Changing an antibody Fv against a Methanococcus maripaludis protein

Target sequence: MRIAIASEGKDSNSEISSAAARAPYFLIYEDNKLIEAMKNPFAIGGGGAGWSVAHIMAKNKVDLFIAGKIGENLESALKGKNITFKEESGKKVSDIFEKM

Starting Fv: VH: EVQLVQSGAEVKKPGASVKVSCEASGYNLTDGIINWVRQATGQGPEWMGWMYAENDIAGYAQKFQGRVTLTGDTSISTAYMELSSLRSEDTAVYYCARTSTTKEENAGGAFDLWGRGTLVTVSS VL: DIVMTQSPSILSASVGDRVTITCRASQTVNDYLAWYQQKPAEAPKLLIYKASNLQSGVPSRFSGSGSGTEFTLTISSLQPDDFGIYYCQQLHGPSRNFGQGTKVEIK

The predicted pose of the binder on its target:
Amino acid sequence: MRIAIASEGKDSNSEISSAAARAPYFLIYEDNKLIEAMKNPFAIGGGGAGWSVAHIMAKNKVDLFIAGKIGENLESALKGKNITFKEESGKKVSDIFEKM
Amino acid sequence: EVQLVQSGAEVKKPGASVKVSCEASGYNLTDGIINWVRQATGQGPEWMGWMYAENDIAGYAQKFQGRVTLTGDTSISTAYMELSSLRSEDTAVYYCARTSTTKEENAGGAFDLWGRGTLVTVSS
Amino acid sequence: DIVMTQSPSILSASVGDRVTITCRASQTVNDYLAWYQQKPAEAPKLLIYKASNLQSGVPSRFSGSGSGTEFTLTISSLQPDDFGIYYCQQLHGPSRNFGQGTKVEIK
């Protein structure tokens, strides 16, 4: 199971980002092990971030996307790619794996 | 000096493919998204797609989906655009252009650095 | 696709004139609108981003305004270096469409 978490920083001590498609980083985990701290190229810039980020998640074979908040455009794009998603506000990335 | 250096002009026959290169000089290729834009004589620019070299991921304009492949090679700081099944209407100047991903250069998604262009001529 | 329509297509003006170019979008692009200048045989050069922000190194005689579906590029006092073709580009939707261009030429 491959999980991507929208993150304010590069490591598991980082806050889960509510910016979602605009998060600075996506931390990609496989079997609870961090396999990539991906810098988000759409953290700043024009519109269309939700569709572009969903495309990135699909290319990385992500099964579950986690962010503090997930807007309508990103939600629709993730559904179109058959990627499950979950909101987890006010938590650190490491908190996700302590309750799994 | 920060610049994008493109490969030279190409002459192709209908049905062939072309691969245009775009070398980032003076900055890290992974500090931006490389966009590809073409412009036929007397026409407005036409956006083709984007590529992010950090993880070699690309997105495409609907019109070009299936004919264009955008890639990158960070070891030589170079992005590539390959366009297949060429037709005479593909005759155009092809540009690479950067969208910066750093806060210091945030242009709201706009293309703040352009290559000089590569003329591709498709004729029988 | 979001259709970007510029007007006028050709604008004849004299040095010192105030010129105004309009760009209309077929649907809202919020403020995700850029303006470019293109001189003959050159790549486009960014002038304005996010509808109204002047790019670094661009003369202050250039300004942009508007939001949603209607946008304006203004040159307060046209200089010889300003003749060329101007393009708007929407950056709101995934298709990144350009307008057809406005040529500014010497009267």
């Amino acid at each position: 199971m491959r999980i991507a978490i929208a993150s304010e920083g590069k490591d598991s001590n980082s806050e889960i980002s509510s910016a979602a498609a605009r998060a600075p980083y996506f931390l990609i985990y496989e079997d609870n092990k961090l396999i990539e701290a991906m810098k988000n190229p759409f953290a700043i810039g024009g519109g269309g971030a939700g569709w572009s980020v969903a495309h990135i998640m699909a290319k990385n074979k992500v099964d579950l996307f986690i962010a503090g908040k997930i807007g309508e455009n990103l939600e629709s794009a993730l559904k179109g790619k058959n990627i499950t998603f979950k909101e987890e506000s006010g938590k650190k990335v490491s908190d996700i794996f302590e309750k799994m | 000096e920060v610049q994008l250096v493109q490969s030279g002009a190409e002459v192709k026959k209908p049905g062939a493919s072309v691969k245009v290169s775009c070398e980032a000089s003076g900055y890290n290729l992974t500090d931006g998204i490389i966009n590809w834009v073409r412009q036929a004589t007397g026409q407005g620019p036409e956006w083709m797609g984007w590529m992010y070299a950090e993880n070699d991921i690309a997105g495409y304009a609907q019109k070009f989906q299936g004919r264009v492949t955008l890639t990158g090679d960070t070891s030589i700081s170079t992005a590539y655009m390959e366009l297949s099944s060429l037709r005479s209407e593909d005759t155009a100047v092809y540009y690479c252009a950067r969208t910066s991903t750093t806060k210091e250069e945030n242009a709201g998604g706009a293309f703040d650095l352009w290559g000089r262009g590569t003329l591709v001529t498709v004729s029988s | 696709d979001i259709v970007m329509t510029q007007s006028p297509s050709i604008l004849s003006a004299s040095v010192g004139d105030r010129v105004t170019i309009t760009c209309r979008a077929s649907q809202t692009v919020n403020d995700y609108l850029a303006w470019y200048q293109q001189k003959p045989a050159e790549a486009p050069k960014l002038l304005i981003y996010k509808a109204s922000n002047l790019q670094s190194g661009v003369p202050s005689r250039f300004s942009g305004s508007g939001s949603g579906t209607e946008f304006t590029l203004t040159i307060s006092s046209l200089q010889p270096d300003d003749f060329g073709i101007y393009y708007c580009q929407q950056l709101h939707g995934p298709s990144r469409n350009f307008g057809q261009g406005t040529k500014v030429e010497i009267k």

The target is a dinitrogenase iron-molybdenum cofactor biosynthesis domain-containing protein, or possibly one domain of it. The site spans a strand around Lys39, a loop from Pro41 to Gly48, and a helix carrying His55 and Ile56. Every structure and effect here is predicted, and none rests on binding measurements.

Numbering is sequential along each chain. Binder residues are marked heavy or light; all others are the target's. Each round is compared with the parent sequence, the best design so far.

1. Heavy Tyr52 rests on Pro41, and heavy Gly108 grazes Gly45 and Gly46. What does heavy Y52I/G108L do? The prediction is about level, so the parent sequence stays. Heavy Ile52 reaches Pro41 and Phe42, heavy Leu108 forms a backbone hydrogen bond with Gly46, and heavy Lys103 meets Ile44. Heavy Trp50 loses Ile56, which may offset these gains.

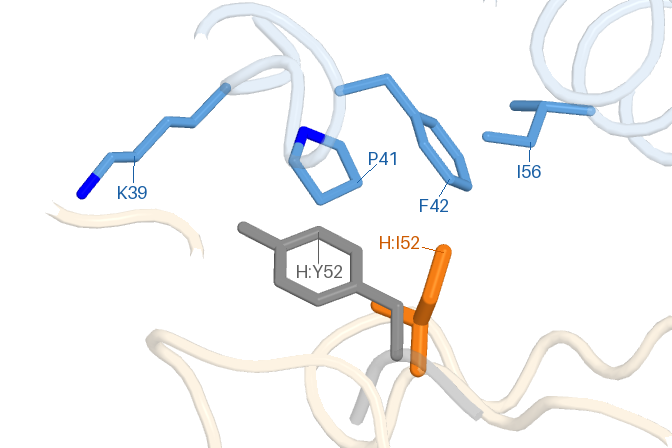
Heavy Y52I beside Pro41 and Phe42, with the old side chain gray, the new one orange and target residues blue. In every panel, a dashed line is a polar contact in that particular model; a bond that most other predictions lack is treated as absent in the text.

2. Heavy Asp31, Thr101 and Asn106 lightly touch Lys39, Ile44 and Ile44/Gly45 respectively, while light Leu91 bonds backbone to backbone with Gly47. How does heavy D31L/T101V/N106R with light L91P fare? It is far less likely to bind, by the model, and has no reliable placement. Proline lacks an amide hydrogen and restricts the backbone, so it could disturb the Gly47 bond, but any of the four changes may contribute.

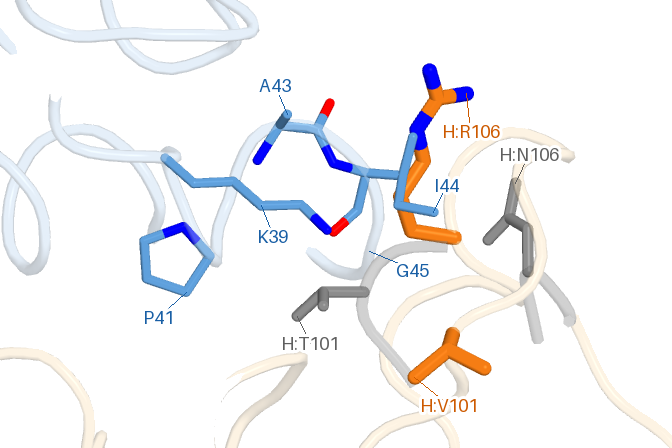
Heavy N106R/T101V near Pro41, Ile44 and Gly45, with the variant laid onto the parent's pose.

3. Heavy Asp31 brushes Lys39, heavy Tyr52 lies on Pro41, heavy Gly109 skims Gly45 and Gly46, and light Leu91 bonds to Gly47. What follows from heavy D31S/Y52P/G109A with light L91F? This variant comes out far behind in the prediction, its position uncertain. Proline might distort CDR-H2, or larger side chains might crowd the target's glycines.

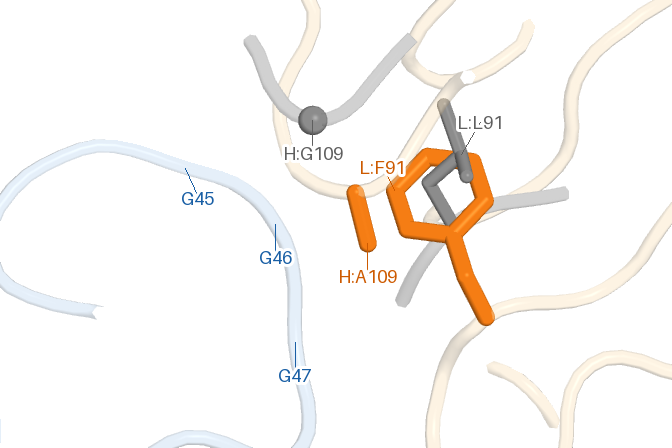
Light L91F and heavy G109A beside Gly45, Gly46 and Gly47.

4. Heavy Asp31 grazes Lys39, heavy Ser100 has no lasting contact, heavy Gly108 skims Gly45 and Gly46, and light Tyr32 lies against Gly46. What about heavy D31E/S100G/G108S with light Y32W? Predicted binding is essentially unchanged, and nothing is kept. Light Trp32 covers Gly46 and Gly47, and heavy Ser108 bonds to the Gly46 backbone, while heavy Glu31 and Gly100 make no stable contact. Either aromatic ring seems to suit the flat surface that glycines offer.

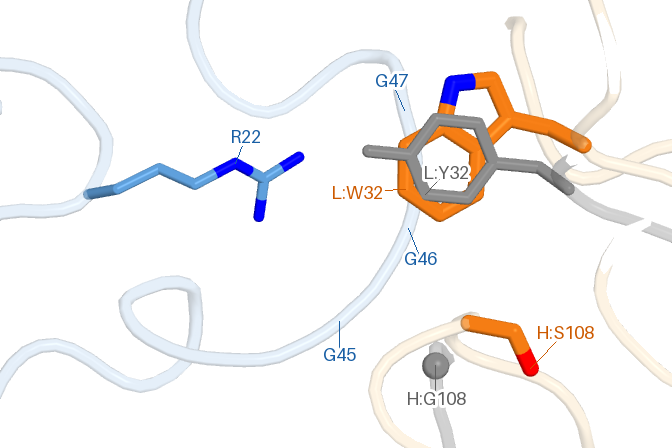
Light Y32W and heavy G108S near Arg22, Gly45, Gly46 and Gly47.

5. Heavy Asp31 brushes Lys39, heavy Tyr52 meets Pro41, heavy Ile57 sits against Ile56 and Lys59, and light Tyr32 covers Gly46. Where does heavy D31S/Y52P/I57A with light Y32K land? It is a much poorer predicted binder, with no dependable pose. Losing two rings and shortening an aliphatic side chain plausibly removes too much packing surface.

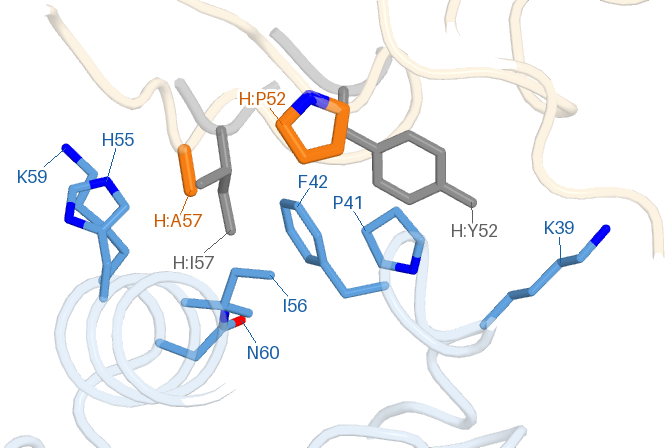
Heavy I57A/Y52P near Pro41, Ile56 and Lys59, with the variant laid onto the parent's pose.

6. Heavy Tyr52 contacts Pro41, and heavy Gly109 just reaches Gly45 and Gly46. What is the effect of heavy Y52K/G109R? The pair falls far behind in the prediction, and the model cannot settle on a pose. Long, charged side chains may fit poorly against proline and glycines. Both positions also changed in round 3, so neither can be singled out.

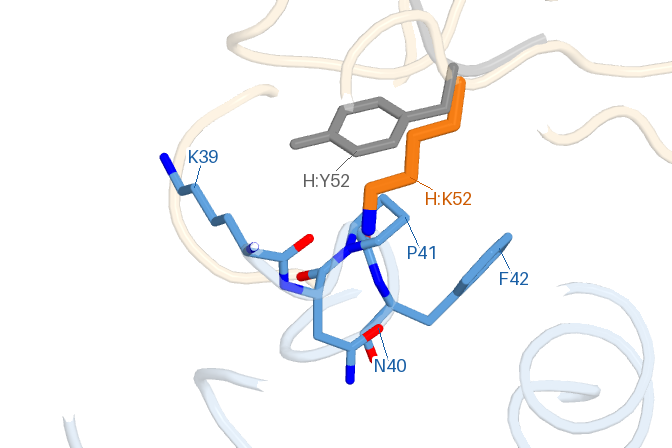
Heavy Y52K near Lys39, Pro41 and Phe42, with the variant laid onto the parent's pose.

7. Heavy Ile57 leans on Ile56 and Lys59, heavy Thr102 and Asn106 graze the loop around Ile44, and light Gln55 has no regular partner. How does heavy I57Y/T102G/N106K with light Q55H compare? By the model, it is less likely to bind. Its placement is unreliable, so crowding of the helix by tyrosine is only a guess.

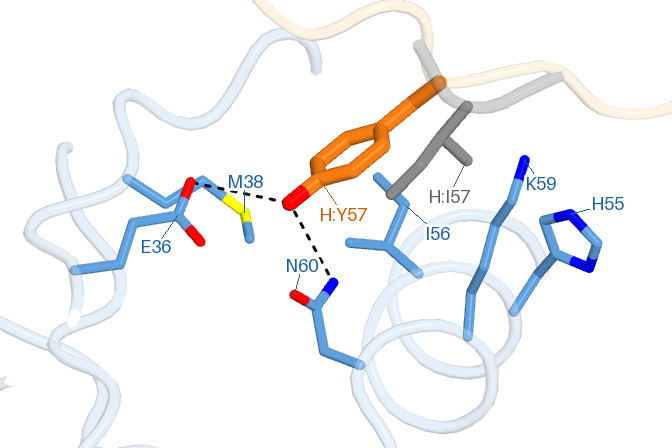
Heavy I57Y near Met38, His55, Ile56 and Lys59.

8. Heavy Trp50 packs against Phe42, His55 and Ile56. What happens with heavy W50P alone? The two designs come out about even in the prediction, and the parent sequence is retained. Heavy Pro50 makes no steady contact, which suggests that the large ring contributes less than its central position implies.

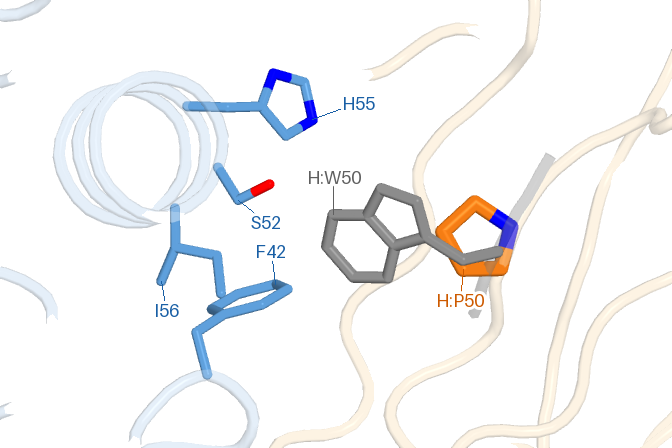
Heavy W50P beside Phe42, Ser52, His55 and Ile56.

9. Heavy Thr101 only brushes Ile44. What does heavy T101V do by itself? It gives a better predicted binder and becomes the parent sequence. Heavy Val101 packs against Pro41. Valine is shaped like threonine, with a methyl replacing the hydroxyl, and probably suits the nonpolar proline ring better. The same change was in round 2, where its companions presumably masked the benefit.

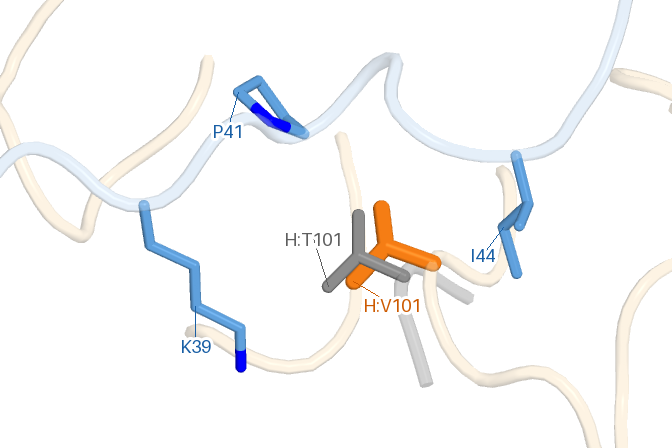
Heavy T101V near Lys39, Pro41 and Ile44.

10. Heavy Gly59 grazes His55, and heavy Gly108 now shares a backbone hydrogen bond with Gly46. How does heavy G59V/G108A fare? It comes out behind in the prediction. Heavy Val59 packs on His55, heavy Glu54 meets Lys39, and heavy Asn106 bonds to the Ile44 backbone, but the bonds from heavy Ala58 to His55 and heavy position 108 to Gly46 vanish. Those losses may outweigh the gains. Size at heavy 108 is an unlikely explanation, since leucine and serine both made the bond.

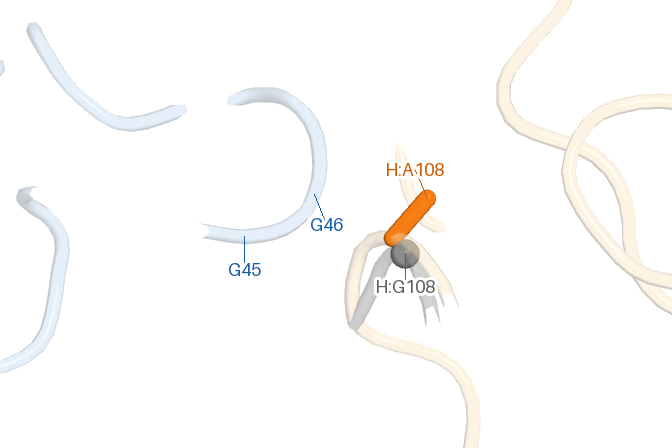
Heavy G108A beside Gly45 and Gly46.

11. Heavy Ile57 contacts Ile56 and Lys59, the heavy Ala58 backbone bonds to His55, heavy Ala107 has no steady contact, and light His92 bonds to the Gly48 backbone. What comes of heavy I57L/A58T/A107L with light H92M? The variant is more likely to bind, by the model, and all four changes carry forward. Heavy Leu57 touches Met38, Pro41 and Ile56, both hydrogen bonds survive, and heavy Leu107 remains without a partner. Leucine's fit to this hydrophobic patch is a plausible reason, though it is not tested alone.

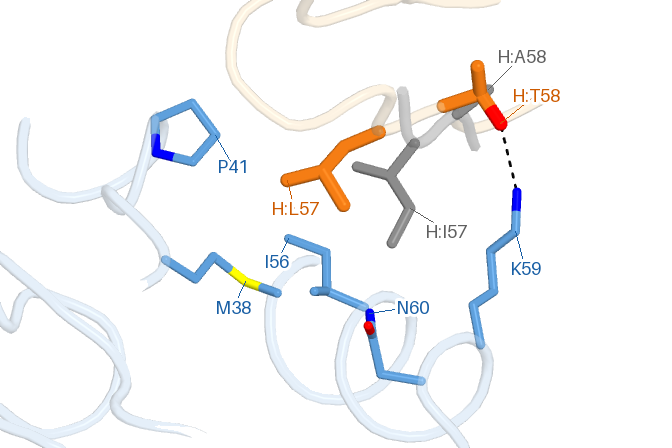
Heavy I57L/A58T near Met38, Pro41, Ile56 and Lys59.

12. The heavy Thr58 backbone bonds to His55, and light Pro94 rests on Trp51. What about heavy T58V with light P94V? This is a poorer predicted binder. Light Val94 still meets Trp51, but heavy Val58 only grazes His55. The lost bond may matter, as in round 10, and so may the loss of proline's rigidity.

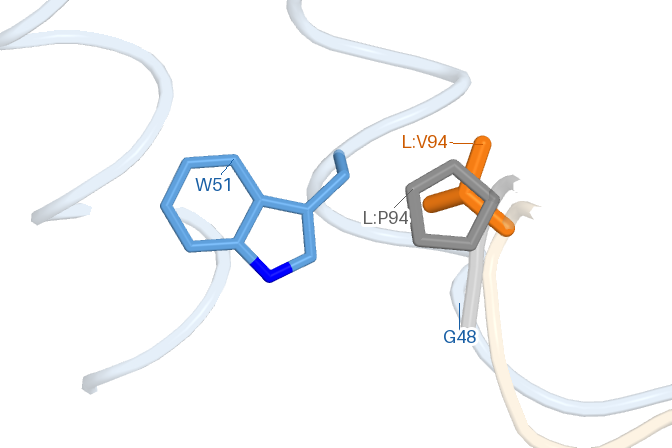
Light P94V beside Gly48 and Trp51.

13. Heavy Gly32, Thr99 and Ser100 have no lasting target contacts, while light Arg96 bonds to the Gly47 backbone. Where does heavy G32S/T99R/S100M with light R96L land? It comes out ahead in the prediction and is the new parent sequence. Heavy Arg99 packs on Phe42 and bonds to the Ile44 and Gly45 backbones, despite lying near the like-charged Arg22. The other three new residues make no steady contact, though light Met92 gains packing on Gly47. Arginine's long reach and hydrogen-bond donors likely suit the loop's exposed carbonyls, but the four changes share the result.

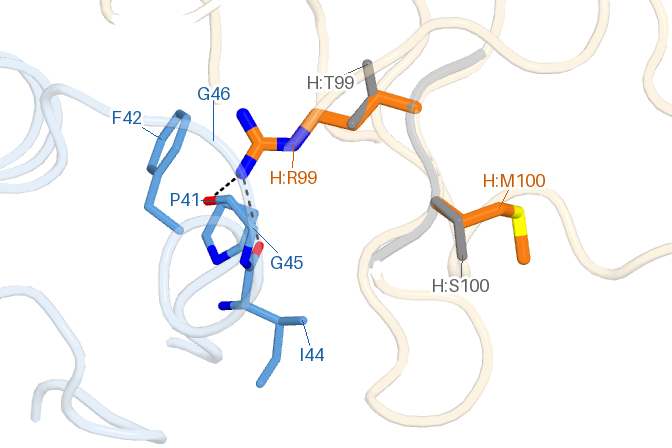
Heavy T99R/S100M near Phe42, Ile44 and Gly45.

14. Heavy Leu57 covers Met38, Pro41 and Ile56, and heavy Arg99 holds Phe42, Ile44 and Gly45. Light Tyr32 engages Arg22, Gly46 and Gly47, and light Met92 engages Gly47 and Gly48. What does heavy L57I/R99T with light Y32D/M92N do? The model rates it less likely to bind, and the pose shifts. Heavy Ile57 keeps only Pro41, heavy Thr99 skims Gly46, light Asp32 loses contact, and light Asn92 bonds to Asn73 instead. Despite new contacts with Ser52, Ile44 and Gly45, the backbone bonds to Gly46, Gly47 and Gly48 disappear, probably loosening the hold on the loop.

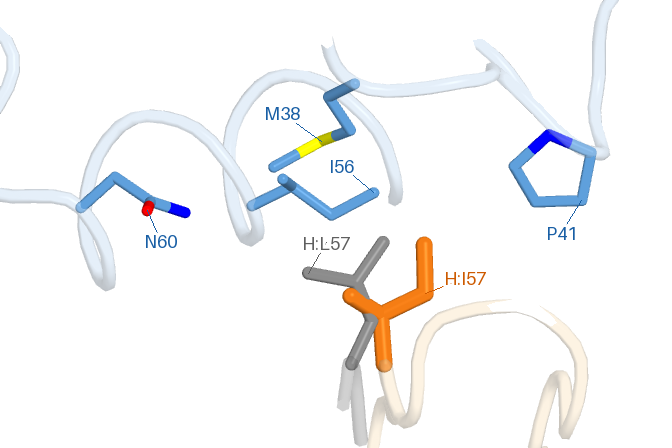
Heavy L57I near Met38, Pro41 and Ile56.

15. Heavy Asn55 hydrogen-bonds to the Lys39 backbone. How does heavy N55K compare? It is a far poorer predicted binder. Heavy Lys55 trades that bond for a salt bridge with Glu36. A flexible, probably exposed ion pair seems a poor substitute for a short amide fitted to the strand, and asparagine may also support the CDR-H2 turn.

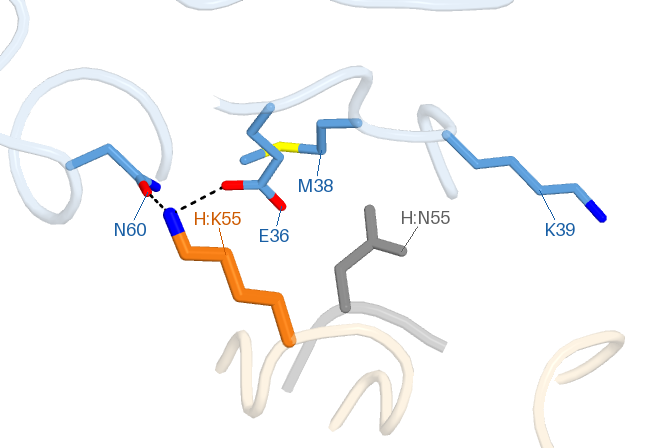
Heavy N55K near Glu36, Met38 and Lys39.

16. Neither heavy Glu105 nor light Gln55 touches the target consistently. What follows from heavy E105R with light Q55L? The pair moves ahead in the prediction, and both changes are kept. Neither new residue makes a steady contact, so the contacts leave this gain unexplained.

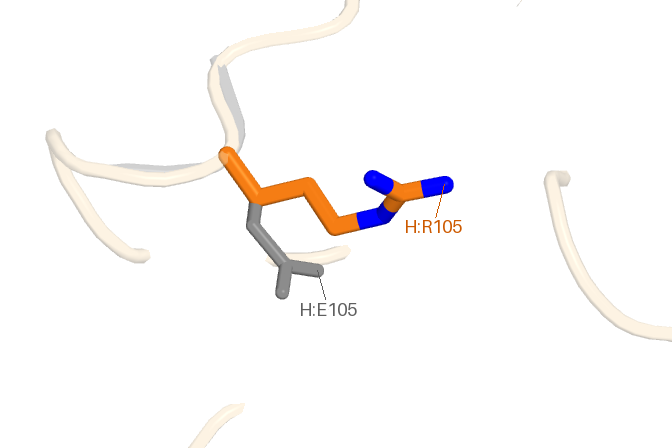
Heavy E105R, with no target residue close enough to be drawn.

17. Heavy Arg99 lies on Phe42, near Arg22, and bonds to the Ile44 and Gly45 backbones. What is the effect of heavy R99Y? The result is less likely to bind, by the model. Heavy Tyr99 merely grazes Phe42 and Gly45, and the bonds from heavy Thr58 to His55 and heavy Gly108 to Gly46 also go. This single change suggests that arginine's hydrogen bonds outweigh any repulsion from Arg22.

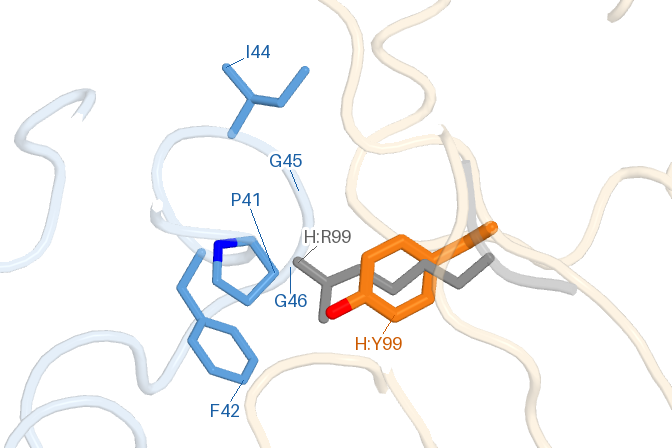
Heavy R99Y near Phe42, Ile44, Gly45 and Gly46.

The best design is the one from round 16, combining the changes of rounds 9, 11, 13 and 16. It is a far better predicted binder than the start, with a confidently modelled interface.

Final Fv: VH: EVQLVQSGAEVKKPGASVKVSCEASGYNLTDSIINWVRQATGQGPEWMGWMYAENDLTGYAQKFQGRVTLTGDTSISTAYMELSSLRSEDTAVYYCARRMVTKERNLGGAFDLWGRGTLVTVSS VL: DIVMTQSPSILSASVGDRVTITCRASQTVNDYLAWYQQKPAEAPKLLIYKASNLLSGVPSRFSGSGSGTEFTLTISSLQPDDFGIYYCQQLMGPSLNFGQGTKVEIK

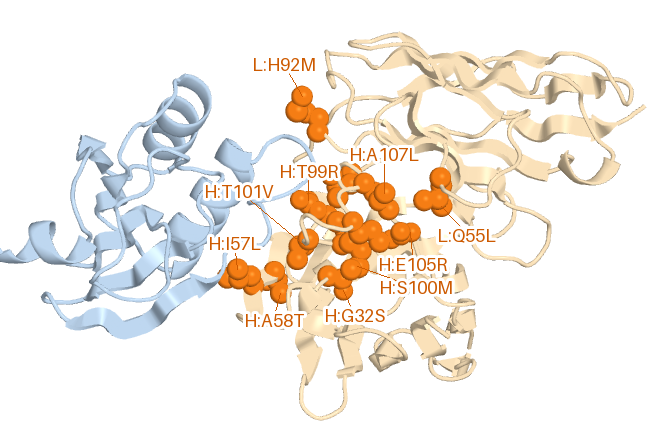
The final complex, with the target pale blue, the binder pale orange and side chains that differ from the start as orange spheres.

The predictions favor nonpolar packing around Pro41 together with hydrogen bonds to the target's backbone. Valine at heavy 101 and leucine at heavy 57 suit the hydrophobic patch, alongside heavy Ile33 and Tyr52. Heavy Trp50 touches Phe42 but appears dispensable.

Single changes support arginine at heavy 99, bonding to Ile44 and Gly45, and asparagine at heavy 55, bonding to Lys39. The favored design also keeps backbone bonds from heavy 58 to His55, heavy 108 to Gly46, light 91 to Gly47 and light 92 to Gly48. An aromatic ring at light 32 covers the glycines, and light Pro94 meets Trp51.

The model disfavors lysine at heavy 55 and tyrosine at heavy 99. On weaker evidence, from combined changes, it also argues against proline or lysine at heavy 52, replacing heavy Gly109 or light Leu91, putting a charge at light 32 or heavy 106, and gaining packing at the cost of backbone hydrogen bonds.